Researcher: The target is a MADF domain-containing protein from Spiruromorpha.

Target sequence: MAVRNTYTERDERLMWEHVFERLQIGDEAAYKPKGLKLWEDFEATGRTNKTASSLATHFRKAMYDHIEEAKLSMEQQLYIANQLSLPLSKRQQKT

Starting binder: MAASSASEARRRLRLYRRAFRRNPKAVYRIAKAWLKRHGVDISDRDIRRMRLEEFARLLEQLLRQ

Folding the sequences together gives this model.
Amino acid sequence: MAVRNTYTERDERLMWEHVFERLQIGDEAAYKPKGLKLWEDFEATGRTNKTASSLATHFRKAMYDHIEEAKLSMEQQLYIANQLSLPLSKRQQKT
Amino acid sequence: MAASSASEARRRLRLYRRAFRRNPKAVYRIAKAWLKRHGVDISDRDIRRMRLEEFARLLEQLLRQ
Repeated sequence: MAVRNTYTERDERLMWEHVFERLQIGDEAAYKPKGLKLWEDFEATGRTNKTASSLATHFRKAMYDHIEEAKLSMEQQLYIANQLSLPLSKRQQKT
Repeated sequence: MAASSASEARRRLRLYRRAFRRNPKAVYRIAKAWLKRHGVDISDRDIRRMRLEEFARLLEQLLRQ
């Protein structure tokens, strides 16, 4: 059963800003933003009351493929698109 | 103040060029969305036929507003 929508535009903006900031410092977790580690780090910042698992799921399902809709500057969108366009290893069959 | 807007536009253009070389599909999606927000609706065919400098010129024009 789907939970009623708890993700606001502010939540999503903060999530994208987190991705942007972590990419800037070269955090390996940011290059796998559909994974859990990046969102565990975000949860720990205290800027959200959502769990890392919820954040990762929401990002993967609702945000990852829609960078052009992110509430960021165009420069931030281009930066993220540039960084995350890199091929990811396809060897992760056994995650 | 807009005192550094020309410098800012040049920096944005360099980022655009770099992103376009590495991930042109995402850049096309971003450019199309920003153009549409400014009232310019470009077809997928037309946007795929644009050269980098044409994109840069159009986007710089729109972002100056």

Modeller: However plausible, these structures and binding effects are all predictions rather than measurements.

Researcher: Does the binder substitution Tyr16→Phe enhance binding?

Modeller: Yes, predicted binding improves. In helix 1, tyrosine rests against the target's Leu78; phenylalanine also reaches Met74, which the binder's Ile30 stops touching. Dropping the hydroxyl probably suits this hydrophobic patch. This mutant becomes the template.

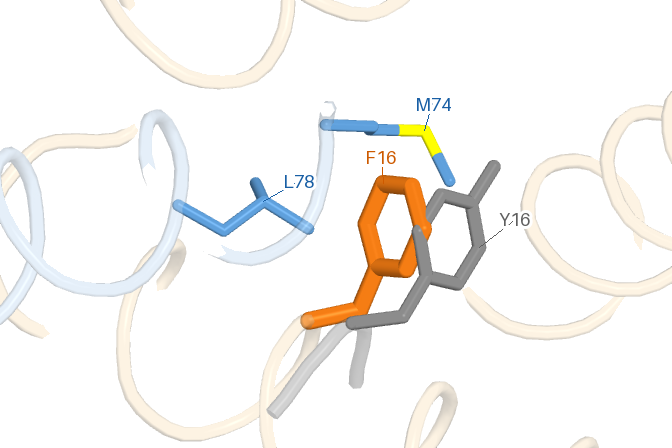
Tyr16→Phe beside Met74 and Leu78, with the old side chain gray, the new one orange and target residues blue. Throughout, dashed lines are the polar contacts of just the one model drawn; only those that persist from model to model count as bonds in the text.

Researcher: Is Ala33→Lys a neutral change?

Modeller: Yes, roughly neutral in the predictions. This helix 2 position still touches the target's Glu68, and lysine adds a salt bridge to Glu69. The binder's Arg11 also pairs with Glu75, but its Arg37 loses a hydrogen bond to the Glu68 backbone. These may cancel out. The template stays.

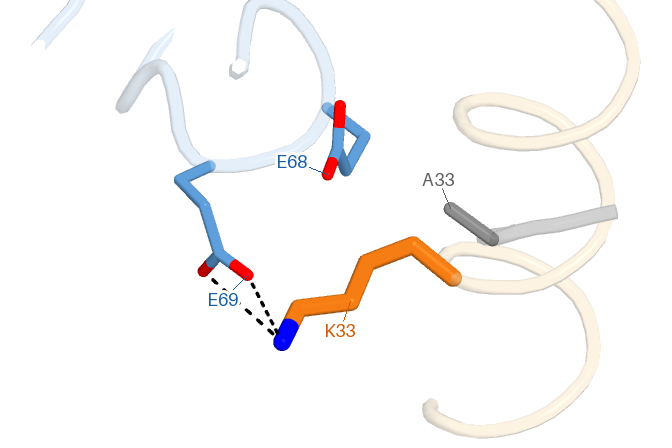
Ala33→Lys with the target's Glu68 and Glu69.

Researcher: Is binding worse or better with Arg12→Glu/Arg18→Leu?

Modeller: Worse, as modelled. In helix 1, Arg12 touches the target's Met74 and forms a salt bridge with Glu75; glutamate instead puts like charges together. The binder's Phe16 loses Met74, and its Trp34 loses Ser73 and Gln77. Position 18 grazes the target's Asn82 either way, so repulsion is the likelier cause, though it isn't isolated.

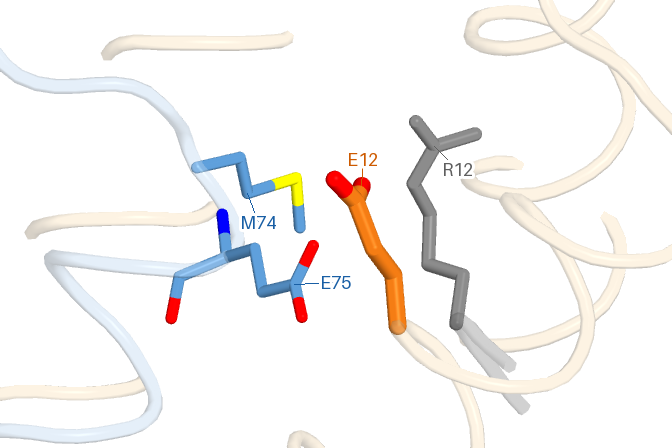
Arg12→Glu with the target's Met74 and Glu75.

Researcher: Is Ile30→Gln/Leu63→Asn an upgrade?

Modeller: No, a large predicted downgrade, with no reliable bound structure. Ile30, in helix 2, nestles among the target's Ile67, Glu68, Gln77 and Leu78, while Leu63, in helix 4, covers Met74. Polar amides probably suit these largely hydrophobic contacts poorly, but either substitution could be responsible.

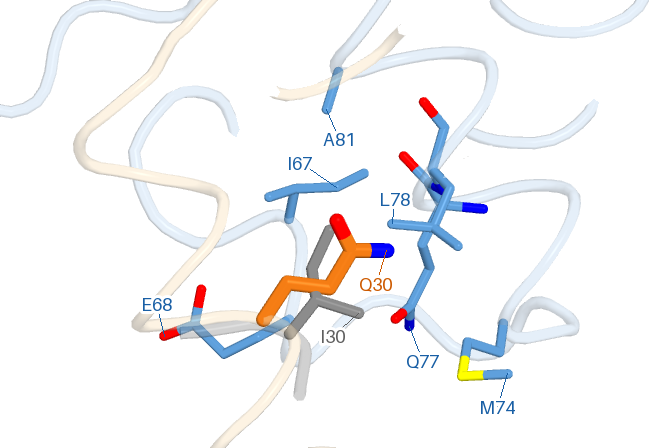
Ile30→Gln laid onto the template's pose, near the target's Ile67, Glu68, Gln77 and Leu78.

Researcher: Does Arg22→Glu/Ala26→Gln strengthen binding?

Modeller: No, expected binding falls sharply, and the binder's placement becomes uncertain. Arg22, in helix 1, hydrogen-bonds to the target's Ser85, and Ala26, in helix 2, lightly brushes Ile67, Ala81 and Leu88. Glutamate may forfeit the bond, or glutamine may crowd those nonpolar neighbours.

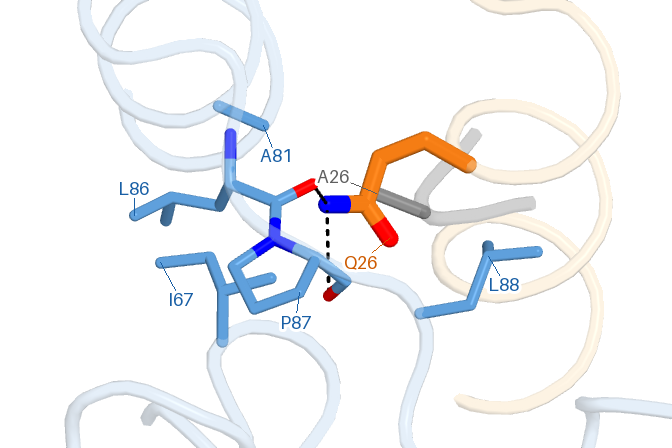
Ala26→Gln with the target's Ile67, Ala81 and Leu88.

Researcher: Is Phe16→Tyr/Asn23→Lys neutral for binding?

Modeller: No, it's predicted to be detrimental, with no trustworthy pose. It restores the less favored tyrosine beside the target's Leu78. It also removes a loop asparagine that lies against the target's Leu86 and hydrogen-bonds to its backbone. Lysine's share of the loss is unclear.

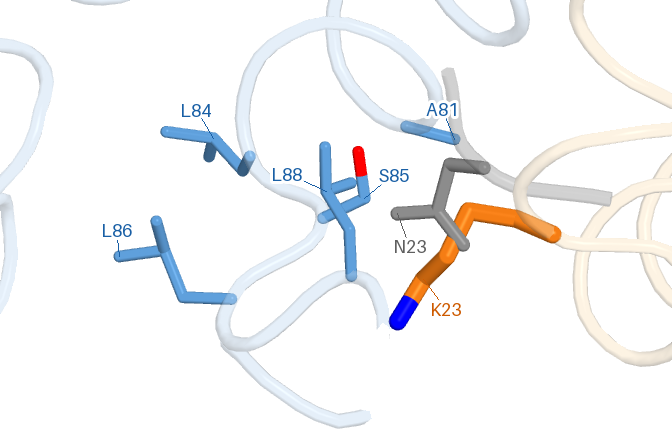
Asn23→Lys near the target's Ser85 and Leu86.

Researcher: Does Ala19→Leu make binding worse or better?

Modeller: Far worse in the predictions. Ala19, in helix 1, sits against the target's Asn82, whereas the leucine mutant has no convincing placement. I infer that the helices approach too closely here for a bulkier side chain.

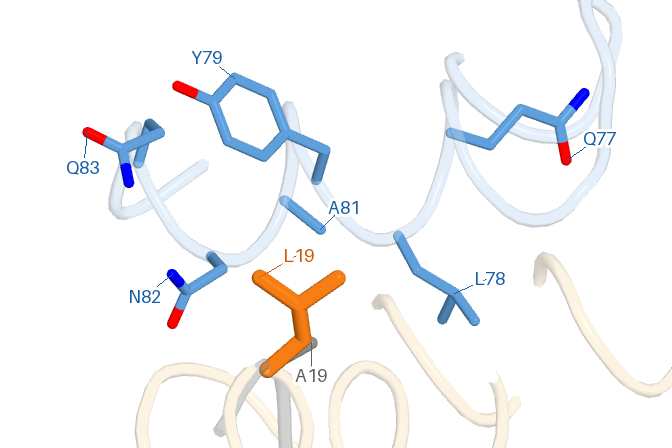
Ala19→Leu laid onto the template's pose, near the target's Leu78, Ala81 and Asn82.

Researcher: Is Ala26→Met an upgrade?

Modeller: No, a computed downgrade, and the docking is doubtful. Alanine only skims the target's Ile67, Ala81 and Leu88, yet a longer hydrophobic side chain doesn't help. Together with the glutamine mutant, that suggests limited room.

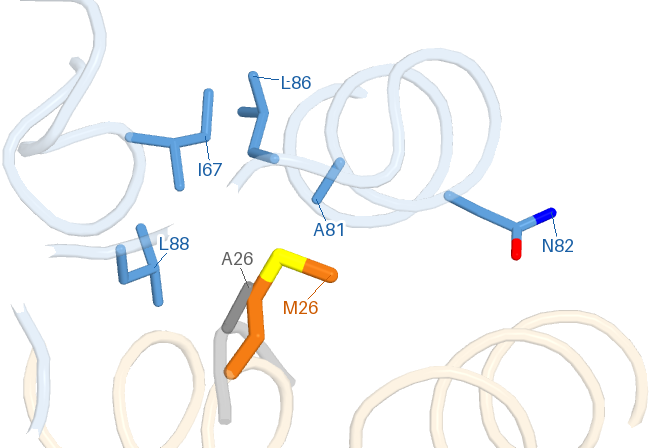
Ala26→Met with the target's Ile67, Ala81 and Leu88.

Researcher: Does Asn23→Phe enhance binding?

Modeller: No, it greatly reduces predicted binding, leaving no dependable complex. A phenyl ring cannot reproduce asparagine's hydrogen bond to the target's Leu86 backbone, and its bulk may also disturb the binder's loop.

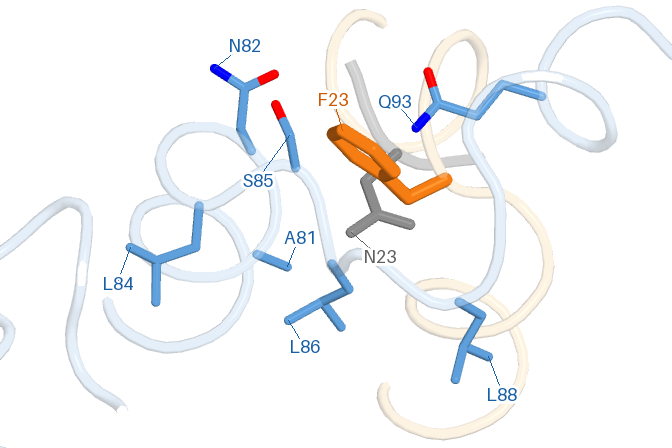
Asn23→Phe near the target's Ser85, Leu86 and Leu88.

Researcher: Is Asn23→Ile/Leu63→Met a neutral change?

Modeller: No, it's modelled as highly detrimental, with the pose unresolved. Isoleucine also lacks asparagine's hydrogen-bonding group, which fits the other results at 23. Methionine keeps position 63 hydrophobic, but its fit against the target's Met74 can't be judged separately.

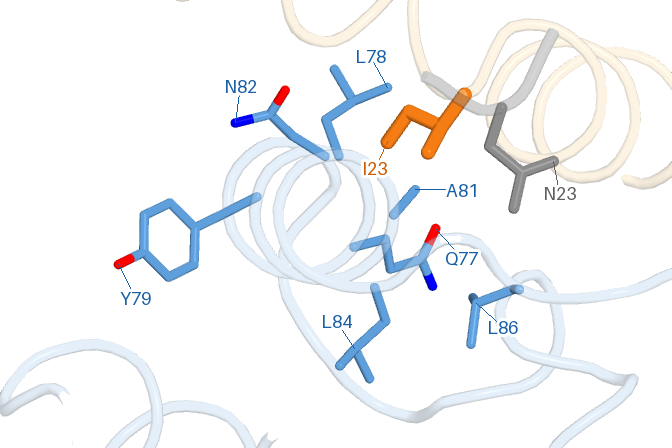
Asn23→Ile laid onto the template's pose, near the target's Ala81, Asn82 and Leu86.

Researcher: Is binding worse or better with Leu59→Gln/Leu63→Ile?

Modeller: Much worse, by prediction, and no clear binding mode emerges. Both helix 4 leucines lean on the target's Met74. Glutamine adds polarity and isoleucine branches nearer the backbone, so either might spoil that hydrophobic cover.

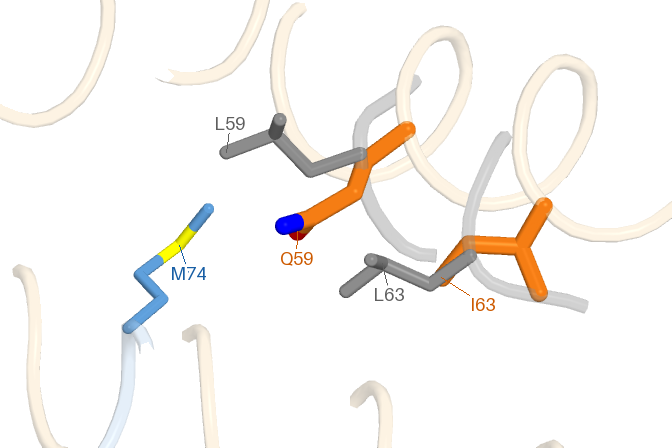
Leu59→Gln/Leu63→Ile around the target's Met74.

Researcher: Is Ala19→Gln/Trp34→His an upgrade?

Modeller: No, a steep predicted downgrade, without a credible pose. Trp34, in helix 2, spans the target's Ser73 and Met74 and hydrogen-bonds to Gln77. Histidine is smaller and may fall short, while glutamine may crowd the target's Asn82, as leucine seems to.

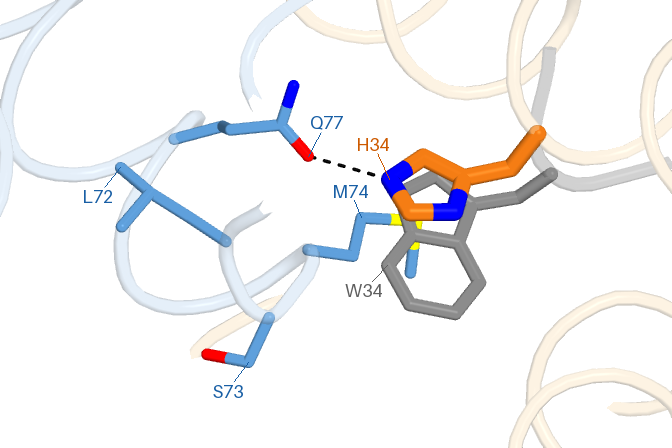
Trp34→His with the target's Ser73, Met74 and Gln77.

Researcher: Does Arg12→Leu improve binding?

Modeller: No, modelled binding weakens. Leucine touches the target's Met74 and Glu75 but cannot form arginine's salt bridge. The binder's Val27 also loses Leu78, and its Trp34 loses Ser73 and the hydrogen bond to Gln77. The cost may lie in this wider shift as well as the missing charge.

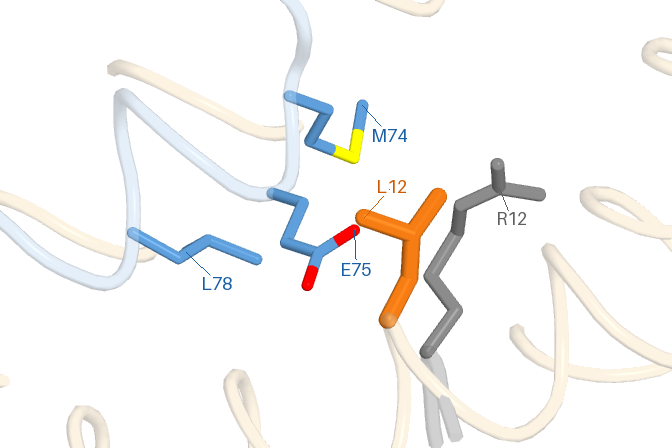
Arg12→Leu, with the old binder laid onto the new pose, near the target's Met74, Glu75 and Leu78.

Researcher: Is Arg18→Glu/Trp34→Phe neutral?

Modeller: No, it's expected to be very detrimental, and the binder isn't placed reliably. Arg18 has only a glancing contact with the target's Asn82. Phenylalanine lacks the ring NH that tryptophan can donate to the target's Gln77, making it the likelier, though unproven, cause.

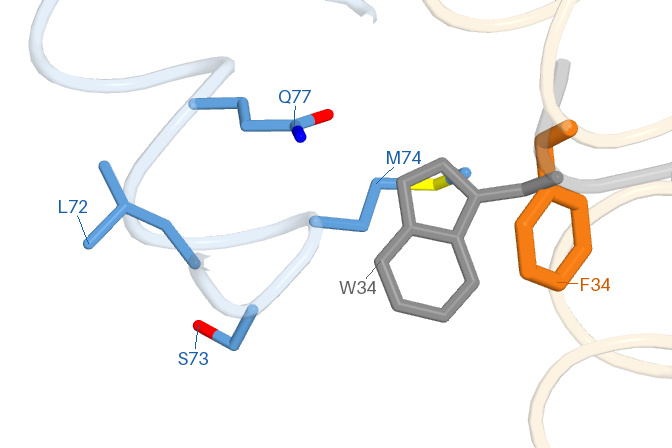
Trp34→Phe with the target's Ser73, Met74 and Gln77.

Researcher: Is binding worse or better with Arg18→Leu/Val27→Trp?

Modeller: Worse, as computed. Position 18 still grazes the target's Asn82, and position 27, in helix 2, still meets Leu78. The binder's Ile30 regains Met74, but its Leu15 loses Leu78 and its Ala19 loses Asn82. Tryptophan's bulk may push helix 1 away, although the substitutions aren't separated.

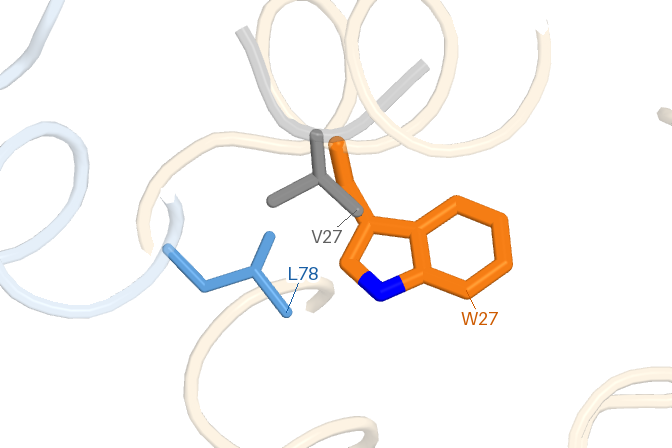
Val27→Trp beside the target's Leu78.

Researcher: Is Arg18→Glu/Phe55→Leu an upgrade?

Modeller: Yes, a predicted upgrade, and the new template. Glutamate, like arginine, just brushes the target's Asn82, and position 55, in helix 4, makes no consistent target contact with either residue. The contacts don't explain the gain. Still, Glu18 is tolerated here, which points further to Trp34→Phe in the earlier pairing.

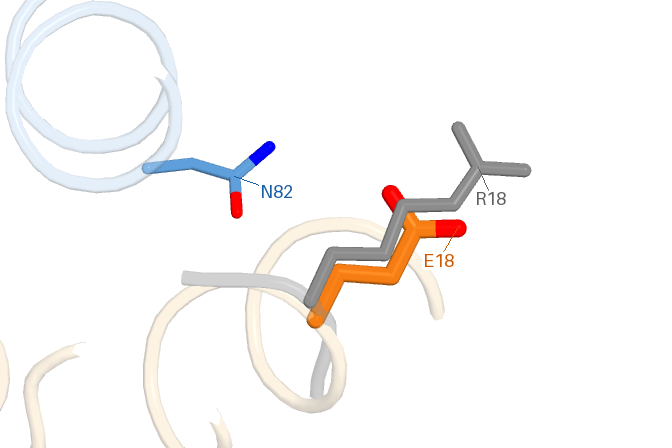
Arg18→Glu beside the target's Asn82.

Researcher: Does Arg12→Val/Ala33→Lys enhance binding?

Modeller: Yes, predicted binding improves greatly, and both substitutions are kept. Valine stays against the target's Glu75 without arginine's salt bridge, while lysine keeps the Glu68 contact and pairs with Glu69. The binder's Leu15 gains Asn82; its Trp34 packs less against Gln77 but still hydrogen-bonds to it, and its Arg37 lets go of the Glu68 backbone.

The binder's Arg11 forms a salt bridge with Glu75 here, perhaps making Arg12 dispensable. Yet on the earlier template Lys33 alone is neutral and Leu12 is worse, so neither substitution gets sole credit, and hydrophobicity at 12 isn't a sufficient explanation.

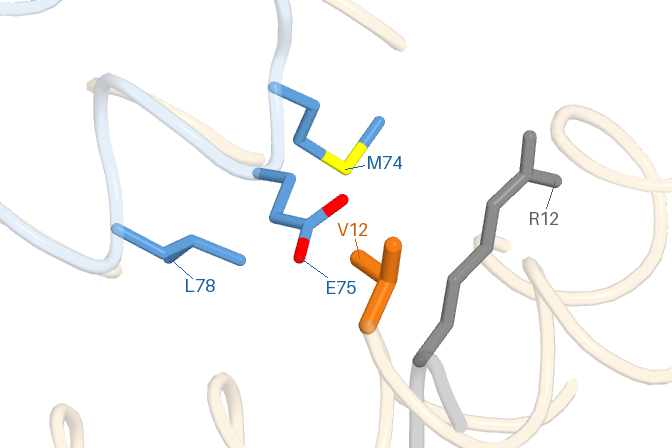
Arg12→Val near the target's Met74, Glu75 and Leu78.

Researcher: Which design is best overall?

Modeller: That mutant, carrying Arg12→Val/Tyr16→Phe/Arg18→Glu/Ala33→Lys/Phe55→Leu. It is predicted to bind far better than the starting design, with a confidently modelled interface.

Final binder: MAASSASEARRVLRLFREAFRRNPKAVYRIAKKWLKRHGVDISDRDIRRMRLEELARLLEQLLRQ

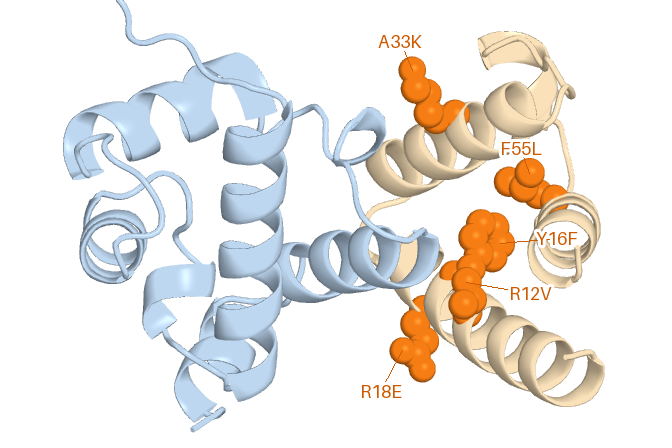
The whole final complex, with the target pale blue, the binder pale orange and side chains that differ from the start as orange spheres.

Researcher: What does this target want from a binder?

Modeller: The predictions favor hydrophobic cover for the target's Met74 and Leu78. The binder's Leu15, Phe16, Val27 and Ile30 surround Leu78, while Trp34, Leu59 and Leu63 cover Met74, with Trp34 also hydrogen-bonding to Gln77. Positive binder residues meet the acidic rim: Arg11 pairs with Glu75, Arg29 with Glu68 and Lys33 with Glu69. Valine suits position 12 in that setting.

They also favor small residues at binder positions 19 and 26, and asparagine at 23, which hydrogen-bonds to the target's Ser85 in the final design. They disfavor bulk at 19 and 26 and a hydrophobic residue at 23. From paired substitutions, and so less certainly, they argue against negative charge facing Glu75, a large ring at 27, smaller rings at 34, and polar residues at 30, 59 or 63.